# Mutating an antibody Fv against a DUF3006 domain-containing protein

The target is a DUF3006 domain-containing protein, or possibly one domain of it. The site is a largely acidic surface of strands and loops with a small hydrophobic patch.

Target sequence: MKIKATIDRFEGYYAVLLVGEEEGIVDWPKNMLPSEAKEGEIITISMSIDKNETQRRRKRVEGLLDKLKNKNQG

Starting antibody Fv: VH: EVQLVQSGAEVKKPGSSVKVSCKASGYTFSDYYISWVRQAPGQGLEWMGEISPERDKAYYAQKFQGRVTITADESTSTAYMELSSLRSEDTAVYYCARFGLPPTKGGYWGQGTLVTVSS VL: NFMLTQPHSVSESPGKTVTISCTRSSGKIAYHYVQWYQQRPGSAPTTVIYRSNERPSGVPDRFSGSIDSSSNSASLTISGLKTEDEADYYCQSWDPKLRRYVFGGGTKLTVL

Predicted starting complex, target first:
Amino acid sequence: MKIKATIDRFEGYYAVLLVGEEEGIVDWPKNMLPSEAKEGEIITISMSIDKNETQRRRKRVEGLLDKLKNKNQG
Amino acid sequence: EVQLVQSGAEVKKPGSSVKVSCKASGYTFSDYYISWVRQAPGQGLEWMGEISPERDKAYYAQKFQGRVTITADESTSTAYMELSSLRSEDTAVYYCARFGLPPTKGGYWGQGTLVTVSS
Amino acid sequence: NFMLTQPHSVSESPGKTVTISCTRSSGKIAYHYVQWYQQRPGSAPTTVIYRSNERPSGVPDRFSGSIDSSSNSASLTISGLKTEDEADYYCQSWDPKLRRYVFGGGTKLTVL
């Protein structure tokens, strides 16, 4: 999924982004933009679900629950 | 605490200019835009424009383009609004404000400056 | 460009609840945050709601803000009305297309 956003301004710790066709206002940490980013520029935001990391975290939680169940049975 | 303190009331003749000051304290002046808003007697609030002190870049409402000049002096943490070619309908209270976009702690307003234009 | 429309006046008795509406004429109100300002006669406006539903420090929790996407409107709700709440109230939002702040026309609240 790709969307476009305009960097409207920098204020305090944030960049103010105008996101998508409706130009929704989003405050975004300045340090999470490319270092060359400037007011007035347009950025492309590309997003995807990280299915592998999501699954790895689920398995880790399941493992911790199994350890707790075995400890309680002892 | 954030404070915006404006210059005192002015009485001006038609055709002249007025320059209102807005001294900011309690925050890093260059980090935030400053807006100017006016309110004619018995009327609502009307946005005039804003400035980025860091970039020394001003933006104006179309109605005021060509008559208003908004400036900032980082060394004194002071913003200015100058309105030229004054007419009687420019009689109003002029406010500076730090609104933020999006506002982090809500907007802050100066106390207002009454400008009266009369012959 | 868009307008923000408020009722000209509202009134209600002390202790009761009042709601002041602010309807955006075009574009989606939910995407651009709405602020609410209180202005007592002879005084500068002060913020009672920012970011549509947040209160600055010192504003009582009986002031609340909300958005209704289906009517494209914002609301300021004041419960437990007090005589000191009698004031003019303005909504405000940003117009990204014209790069300007827009104010509603203002609502006079009378506490009877």

Every structure and outcome here is computed, and no binding has been measured. Antibody residues are marked HC (heavy chain) or LC (light chain) and numbered sequentially along each chain; residues without a chain label belong to the target.

Initially, HC L101 and HC P102 cover target V16 and I25, while LC Y31 forms a backbone hydrogen bond with I25. Salt bridges join HC E50 to R9, HC R55 to E39, LC R51 to D27 and LC R99 to D8. Each step is compared with the parent sequence, the best design so far.

## Step 1: HC Y32S and LC P96F

With HC Y32S and LC P96F, predicted affinity falls. In the parent sequence, HC Y32 rests against target E11 and G12, and LC P96 against L18 and E23. The mutant cannot be placed reliably, so lost packing at the serine and crowding by the phenylalanine are only possibilities.

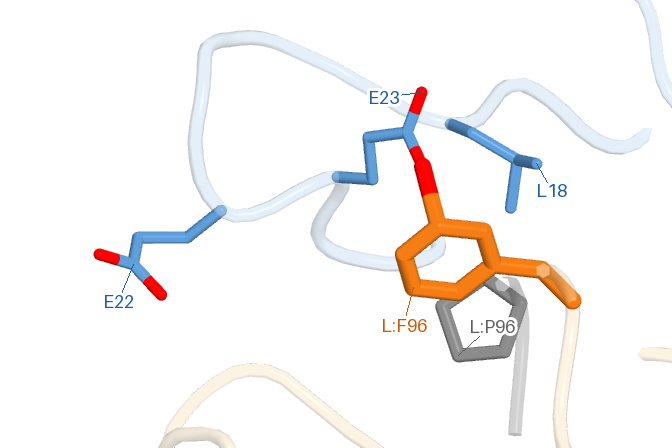
LC P96F near target L18, E22 and E23, with the old side chain gray, the new one orange and target residues blue. These views use one predicted model apiece and draw its polar contacts as dashes; the description keeps to bonds found in a majority of the models.

## Step 2: HC Y33I and LC Y101F

HC Y33I with LC Y101F is predicted to impair binding. HC Y33 lies against target R9 and E11 and hydrogen-bonds to E39, whereas LC Y101 only grazes R9. Losing the HC tyrosine seems the likelier cause, but the mutant's binding geometry is uncertain.

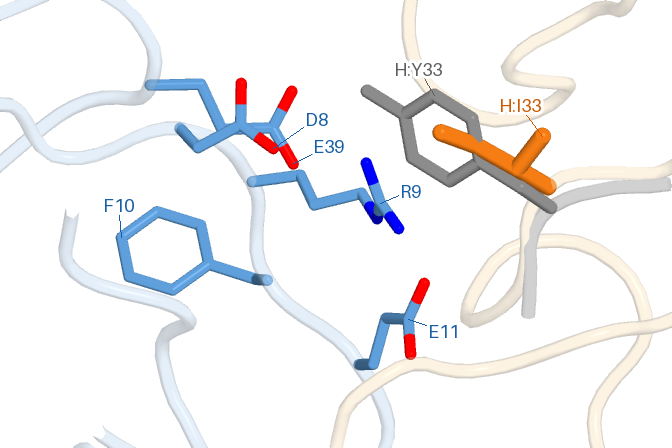
HC Y33I beside target R9, E11 and E39.

## Step 3: HC Y33R and HC R55Y

The predicted effect of HC Y33R plus HC R55Y is negative. Both original residues engage target E39, by a hydrogen bond and a salt bridge respectively. No dependable complex emerges after the swap, which suggests that the placement of ring and charge matters.

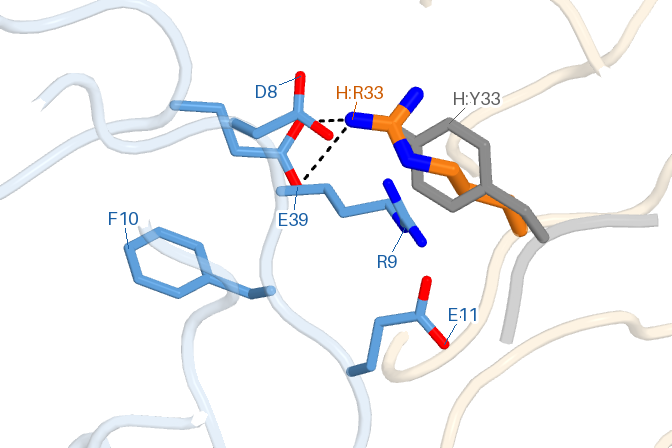
HC Y33R with target R9, E11 and E39.

## Step 4: LC K28R

LC K28R leaves predicted affinity about the same. Arginine keeps the lysine's packing against target E22 and adds a salt bridge, while HC L101 loses contact with I25. These changes may offset each other, and the mutation is not kept.

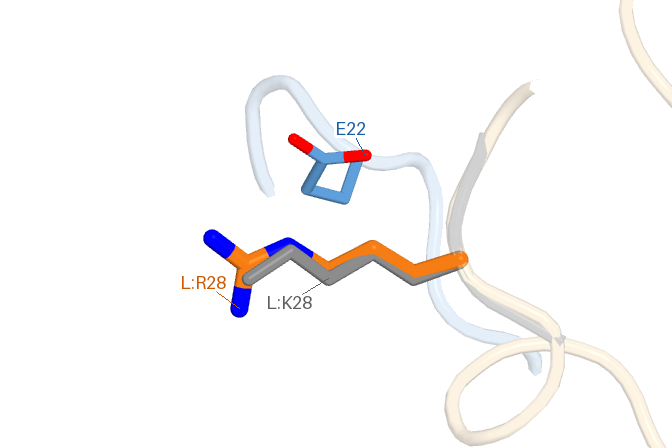
LC K28R next to target E22.

## Step 5: HC L101H

HC L101H has little predicted effect. Histidine retains the backbone hydrogen bond to target E11 and contact with R9 and V16, but gives up I25. LC H32 also loses its hydrogen bonds to E22 and E23. The contacts do not explain why these losses are tolerated, and leucine stays.

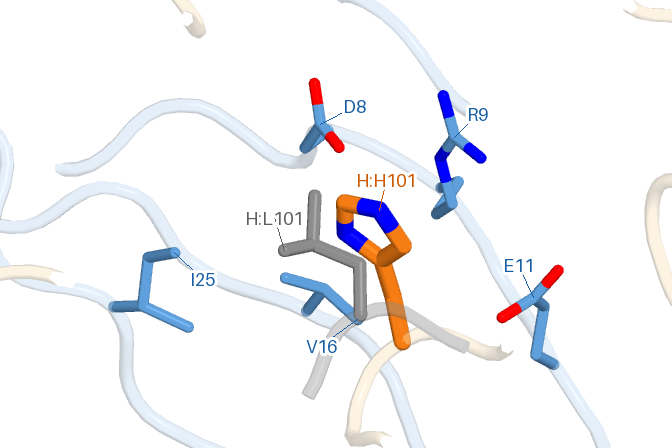
HC L101H among target R9, E11, V16 and I25.

## Step 6: HC Y32A and HC L101Y

An Fv carrying HC Y32A and HC L101Y is predicted to bind more weakly. Alanine removes the ring that covers target E11 and G12, and tyrosine may be too bulky for the leucine's place against V16 and I25. Without a trustworthy model of this complex, both explanations are tentative.

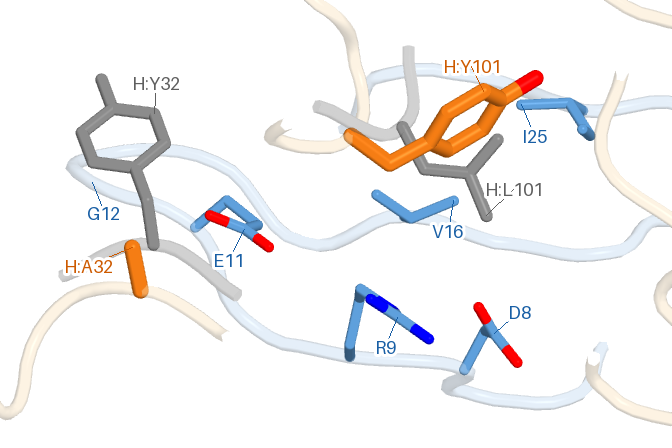
HC L101Y and HC Y32A near target E11, G12, V16 and I25.

## Step 7: HC R55K and HC P102E

Together, HC R55K and HC P102E leave predicted affinity essentially level. Lysine preserves the salt bridge to target E39, though not the packing. Glutamate contacts Y14 in place of the proline's V16, I25 and D27. HC P103 also reaches Y14, while HC Y33 lets go of E11. This looks like an even trade, and neither mutation is retained.

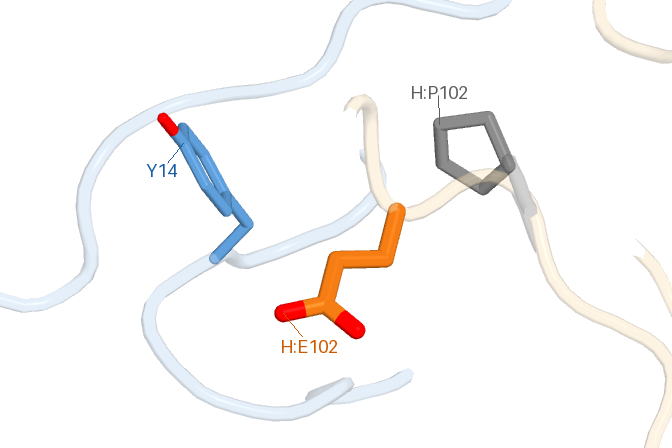
HC P102E beside target Y14, with the old binder laid onto the new pose.

## Step 8: LC H32F

LC H32F is predicted to make little difference to binding. Histidine hydrogen-bonds to the backbone of target E22 and E23 and touches I25. Phenylalanine cannot form those bonds but lies across E23, G24 and I25, perhaps compensating through broader packing. The parent sequence stands.

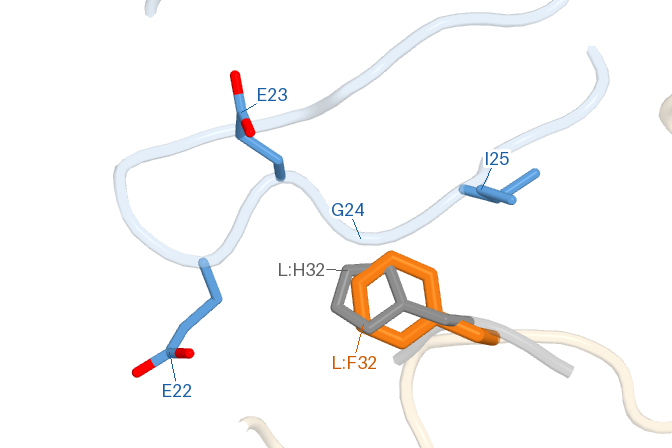
LC H32F alongside target E22, E23, G24 and I25.

## Step 9: LC H32Y

With LC H32Y, predicted affinity rises. Tyrosine keeps a hydrogen bond to the target E22 backbone while packing against G24 and I25. It plausibly combines what histidine and phenylalanine offer separately: a hydrogen-bond donor and a broad aromatic face. LC Y32 enters the parent sequence.

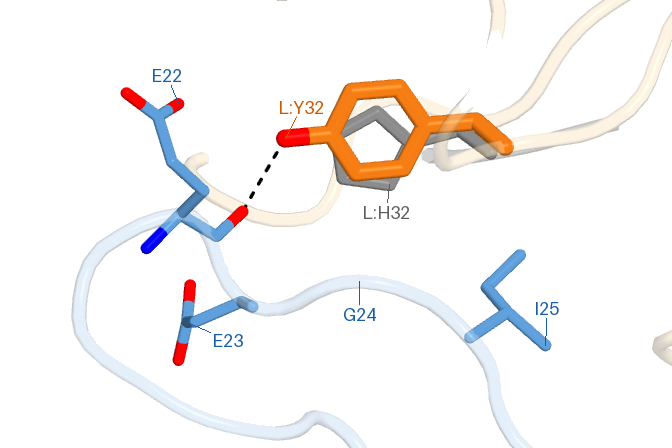
LC H32Y alongside target E22, E23, G24 and I25.

## Step 10: LC Y31R and LC R51I

Combining LC Y31R and LC R51I decreases predicted affinity. LC Y31 lies on target E22 and G24 and pairs with the I25 backbone, and LC R51 bridges to D27. Removing the ring or the salt bridge could be responsible, but the mutant's placement is too uncertain to tell.

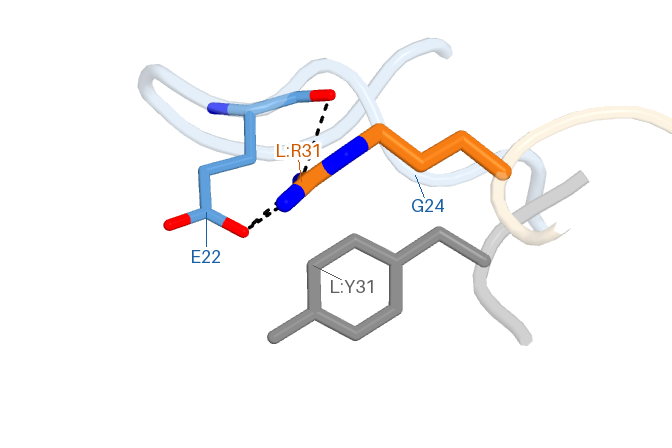
LC Y31R near target E22 and G24.

## Step 11: HC P102T and LC W94Y

HC P102T with LC W94Y is predicted to improve binding. Proline, which has no backbone NH, only packs against target I25 and D27. Threonine hydrogen-bonds to E11 through both backbone and side chain, and touches Y14 and D27. The LC tyrosine keeps the tryptophan's contact with I25 and adds hydrogen bonds to D8 and R9.

These polar contacts seem to outweigh HC Y33 losing E11 and HC L101 losing R9. Both mutations are carried forward, their separate contributions unknown.

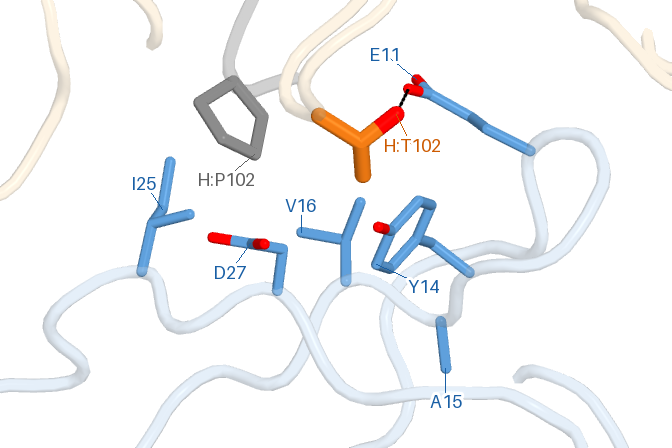
HC P102T among target E11, Y14, V16, I25 and D27.

## Step 12: HC F99K

HC F99K has a negative predicted effect. Like phenylalanine, lysine merely brushes target E11, so its charge gains no salt bridge there. Elsewhere, HC D31 stops packing against G12, and LC K28 loses the salt bridge it now makes with E22 in the parent sequence. The ring may help support the antibody's loops.

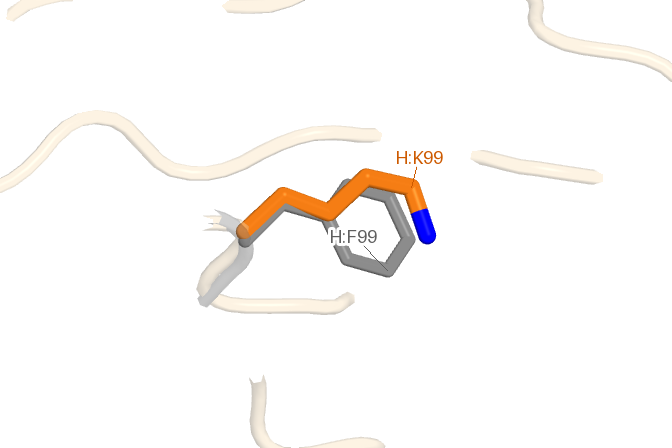
HC F99K, with no target residue close enough to be drawn.

## Step 13: HC T104L and LC Y32W

After HC T104L and LC Y32W, predicted affinity falls. HC position 104 hardly reaches target E11 with either side chain. Tryptophan still packs against E23 and I25, but hydrogen-bonds to the backbone of E23 instead of E22. LC K28 loses its E22 salt bridge, although LC Y33 gains a hydrogen bond to D27. The larger ring may fit less well, but the leucine could also contribute.

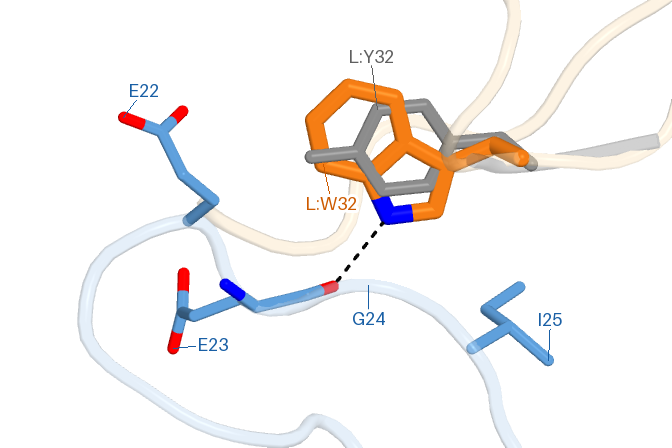
LC Y32W alongside target E22, E23, G24 and I25.

## Step 14: HC P103K and LC Y33G

The Fv with HC P103K and LC Y33G is predicted to bind more tightly. Lysine keeps the proline's packing against target Y14 and D27 and adds a backbone hydrogen bond to D27, so a freed NH may matter more than the charge. Glycine gives up the LC tyrosine's contact with I25, and whether it helps or is simply tolerated is unresolved. Both join the parent sequence.

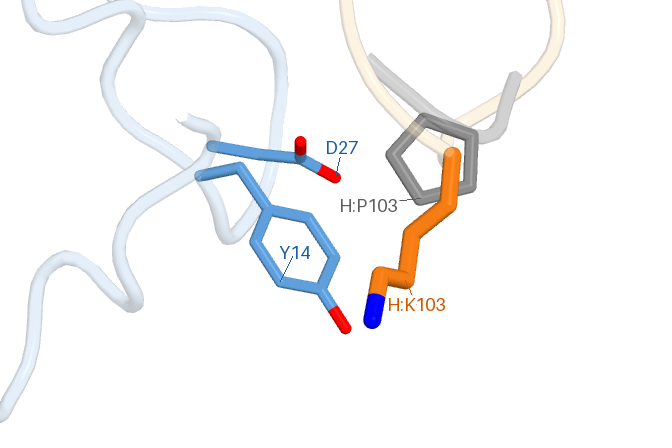
HC P103K beside target Y14 and D27.

## Step 15: HC G100S

With HC G100S, predicted affinity holds roughly steady. Serine hydrogen-bonds to target E11, which glycine scarcely contacts. However, HC Y32 loses G12, and HC L101 trades I25 for R9. The rearrangement may cancel the new bond's value, and glycine remains.

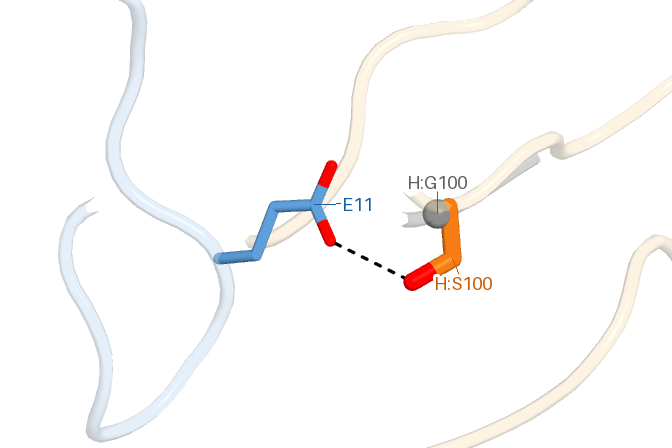
HC G100S next to target E11.

## Step 16: HC L101F and LC Y94K

HC L101F and LC Y94K together make predicted affinity fall sharply. Phenylalanine loses the leucine's backbone hydrogen bond to target E11 and its packing against V16 and I25. Lysine bridges to D8, but forfeits the tyrosine's hydrogen bonds and packing and puts a positive charge near R9. Lost hydrophobic contact and repulsion could both contribute.

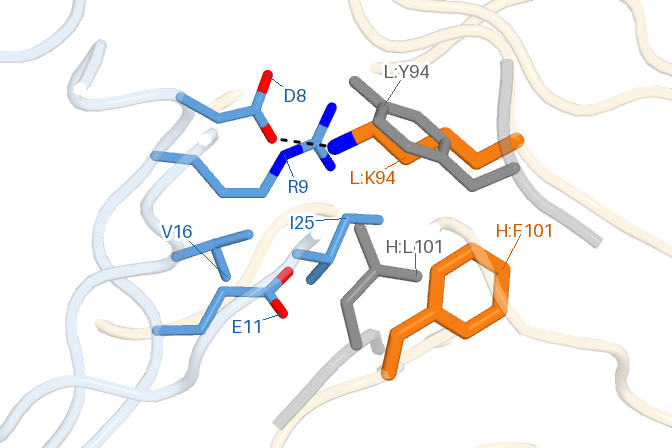
LC Y94K and HC L101F with target D8, R9, E11, V16 and I25.

## Step 17: HC T102V and HC K103P

HC T102V plus HC K103P is predicted to impair binding. Valine keeps the backbone hydrogen bond to target E11 and adds contact with V16, but lacks the threonine hydroxyl that also bonds to E11. Restoring proline removes the backbone bond to D27 and that position's contact with Y14. Extra hydrophobic contact apparently cannot make up for these losses.

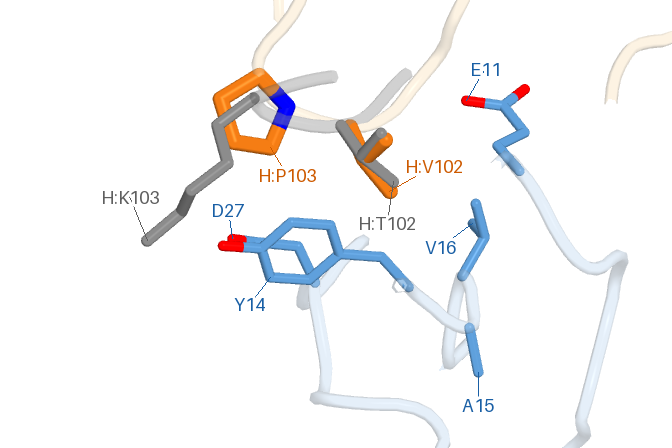
HC T102V and HC K103P near target E11, Y14, V16 and D27.

## What this target wants from a binder

The best design comes from step 14 and carries HC P102T, HC P103K, LC H32Y, LC Y33G and LC W94Y. It is predicted to bind far more tightly than the starting Fv, with moderate confidence in the modelled interface.

Final sequence: VH: EVQLVQSGAEVKKPGSSVKVSCKASGYTFSDYYISWVRQAPGQGLEWMGEISPERDKAYYAQKFQGRVTITADESTSTAYMELSSLRSEDTAVYYCARFGLTKTKGGYWGQGTLVTVSS VL: NFMLTQPHSVSESPGKTVTISCTRSSGKIAYYGVQWYQQRPGSAPTTVIYRSNERPSGVPDRFSGSIDSSSNSASLTISGLKTEDEADYYCQSYDPKLRRYVFGGGTKLTVL

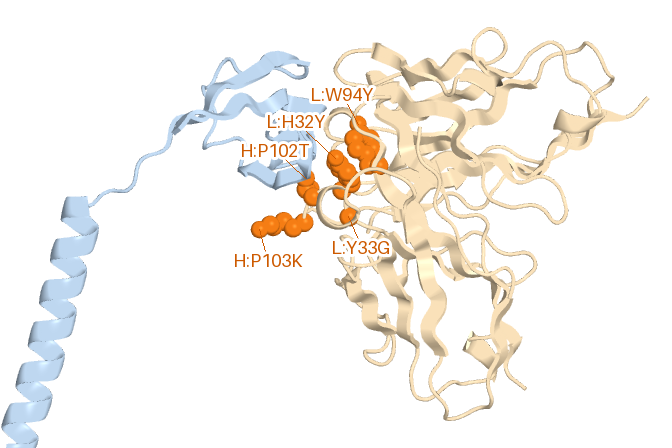
The whole final complex, with the target pale blue, the binder pale orange and side chains that differ from the start as orange spheres.

The predictions favor packing combined with well-placed hydrogen bonds. In the third HC loop, that means leucine at 101 over target V16 and I25, a small hydroxyl-bearing residue at 102 for E11, and free backbone NH groups at 102 and 103 for E11 and D27. Tyrosine suits LC 32, reaching the E22 backbone, and LC 94, reaching D8 and R9, with both rings against I25. Of the retained mutations, only LC H32Y is tested alone.

Around this center, the favored design keeps the aromatic rings of HC Y32, HC Y33 and LC Y31. It also matches charges, with HC E50 facing R9 and basic residues at HC 55, LC 28, LC 51 and LC 99 facing E39, E22, D27 and D8, respectively.

The predictions argue against lysine in place of HC F99. On the weaker evidence of paired mutations, they also disfavor phenylalanine or tyrosine at HC 101, tryptophan at LC 32 and lysine at LC 94, beside R9. Although the site is acidic, adding positive charge is not enough to raise predicted affinity.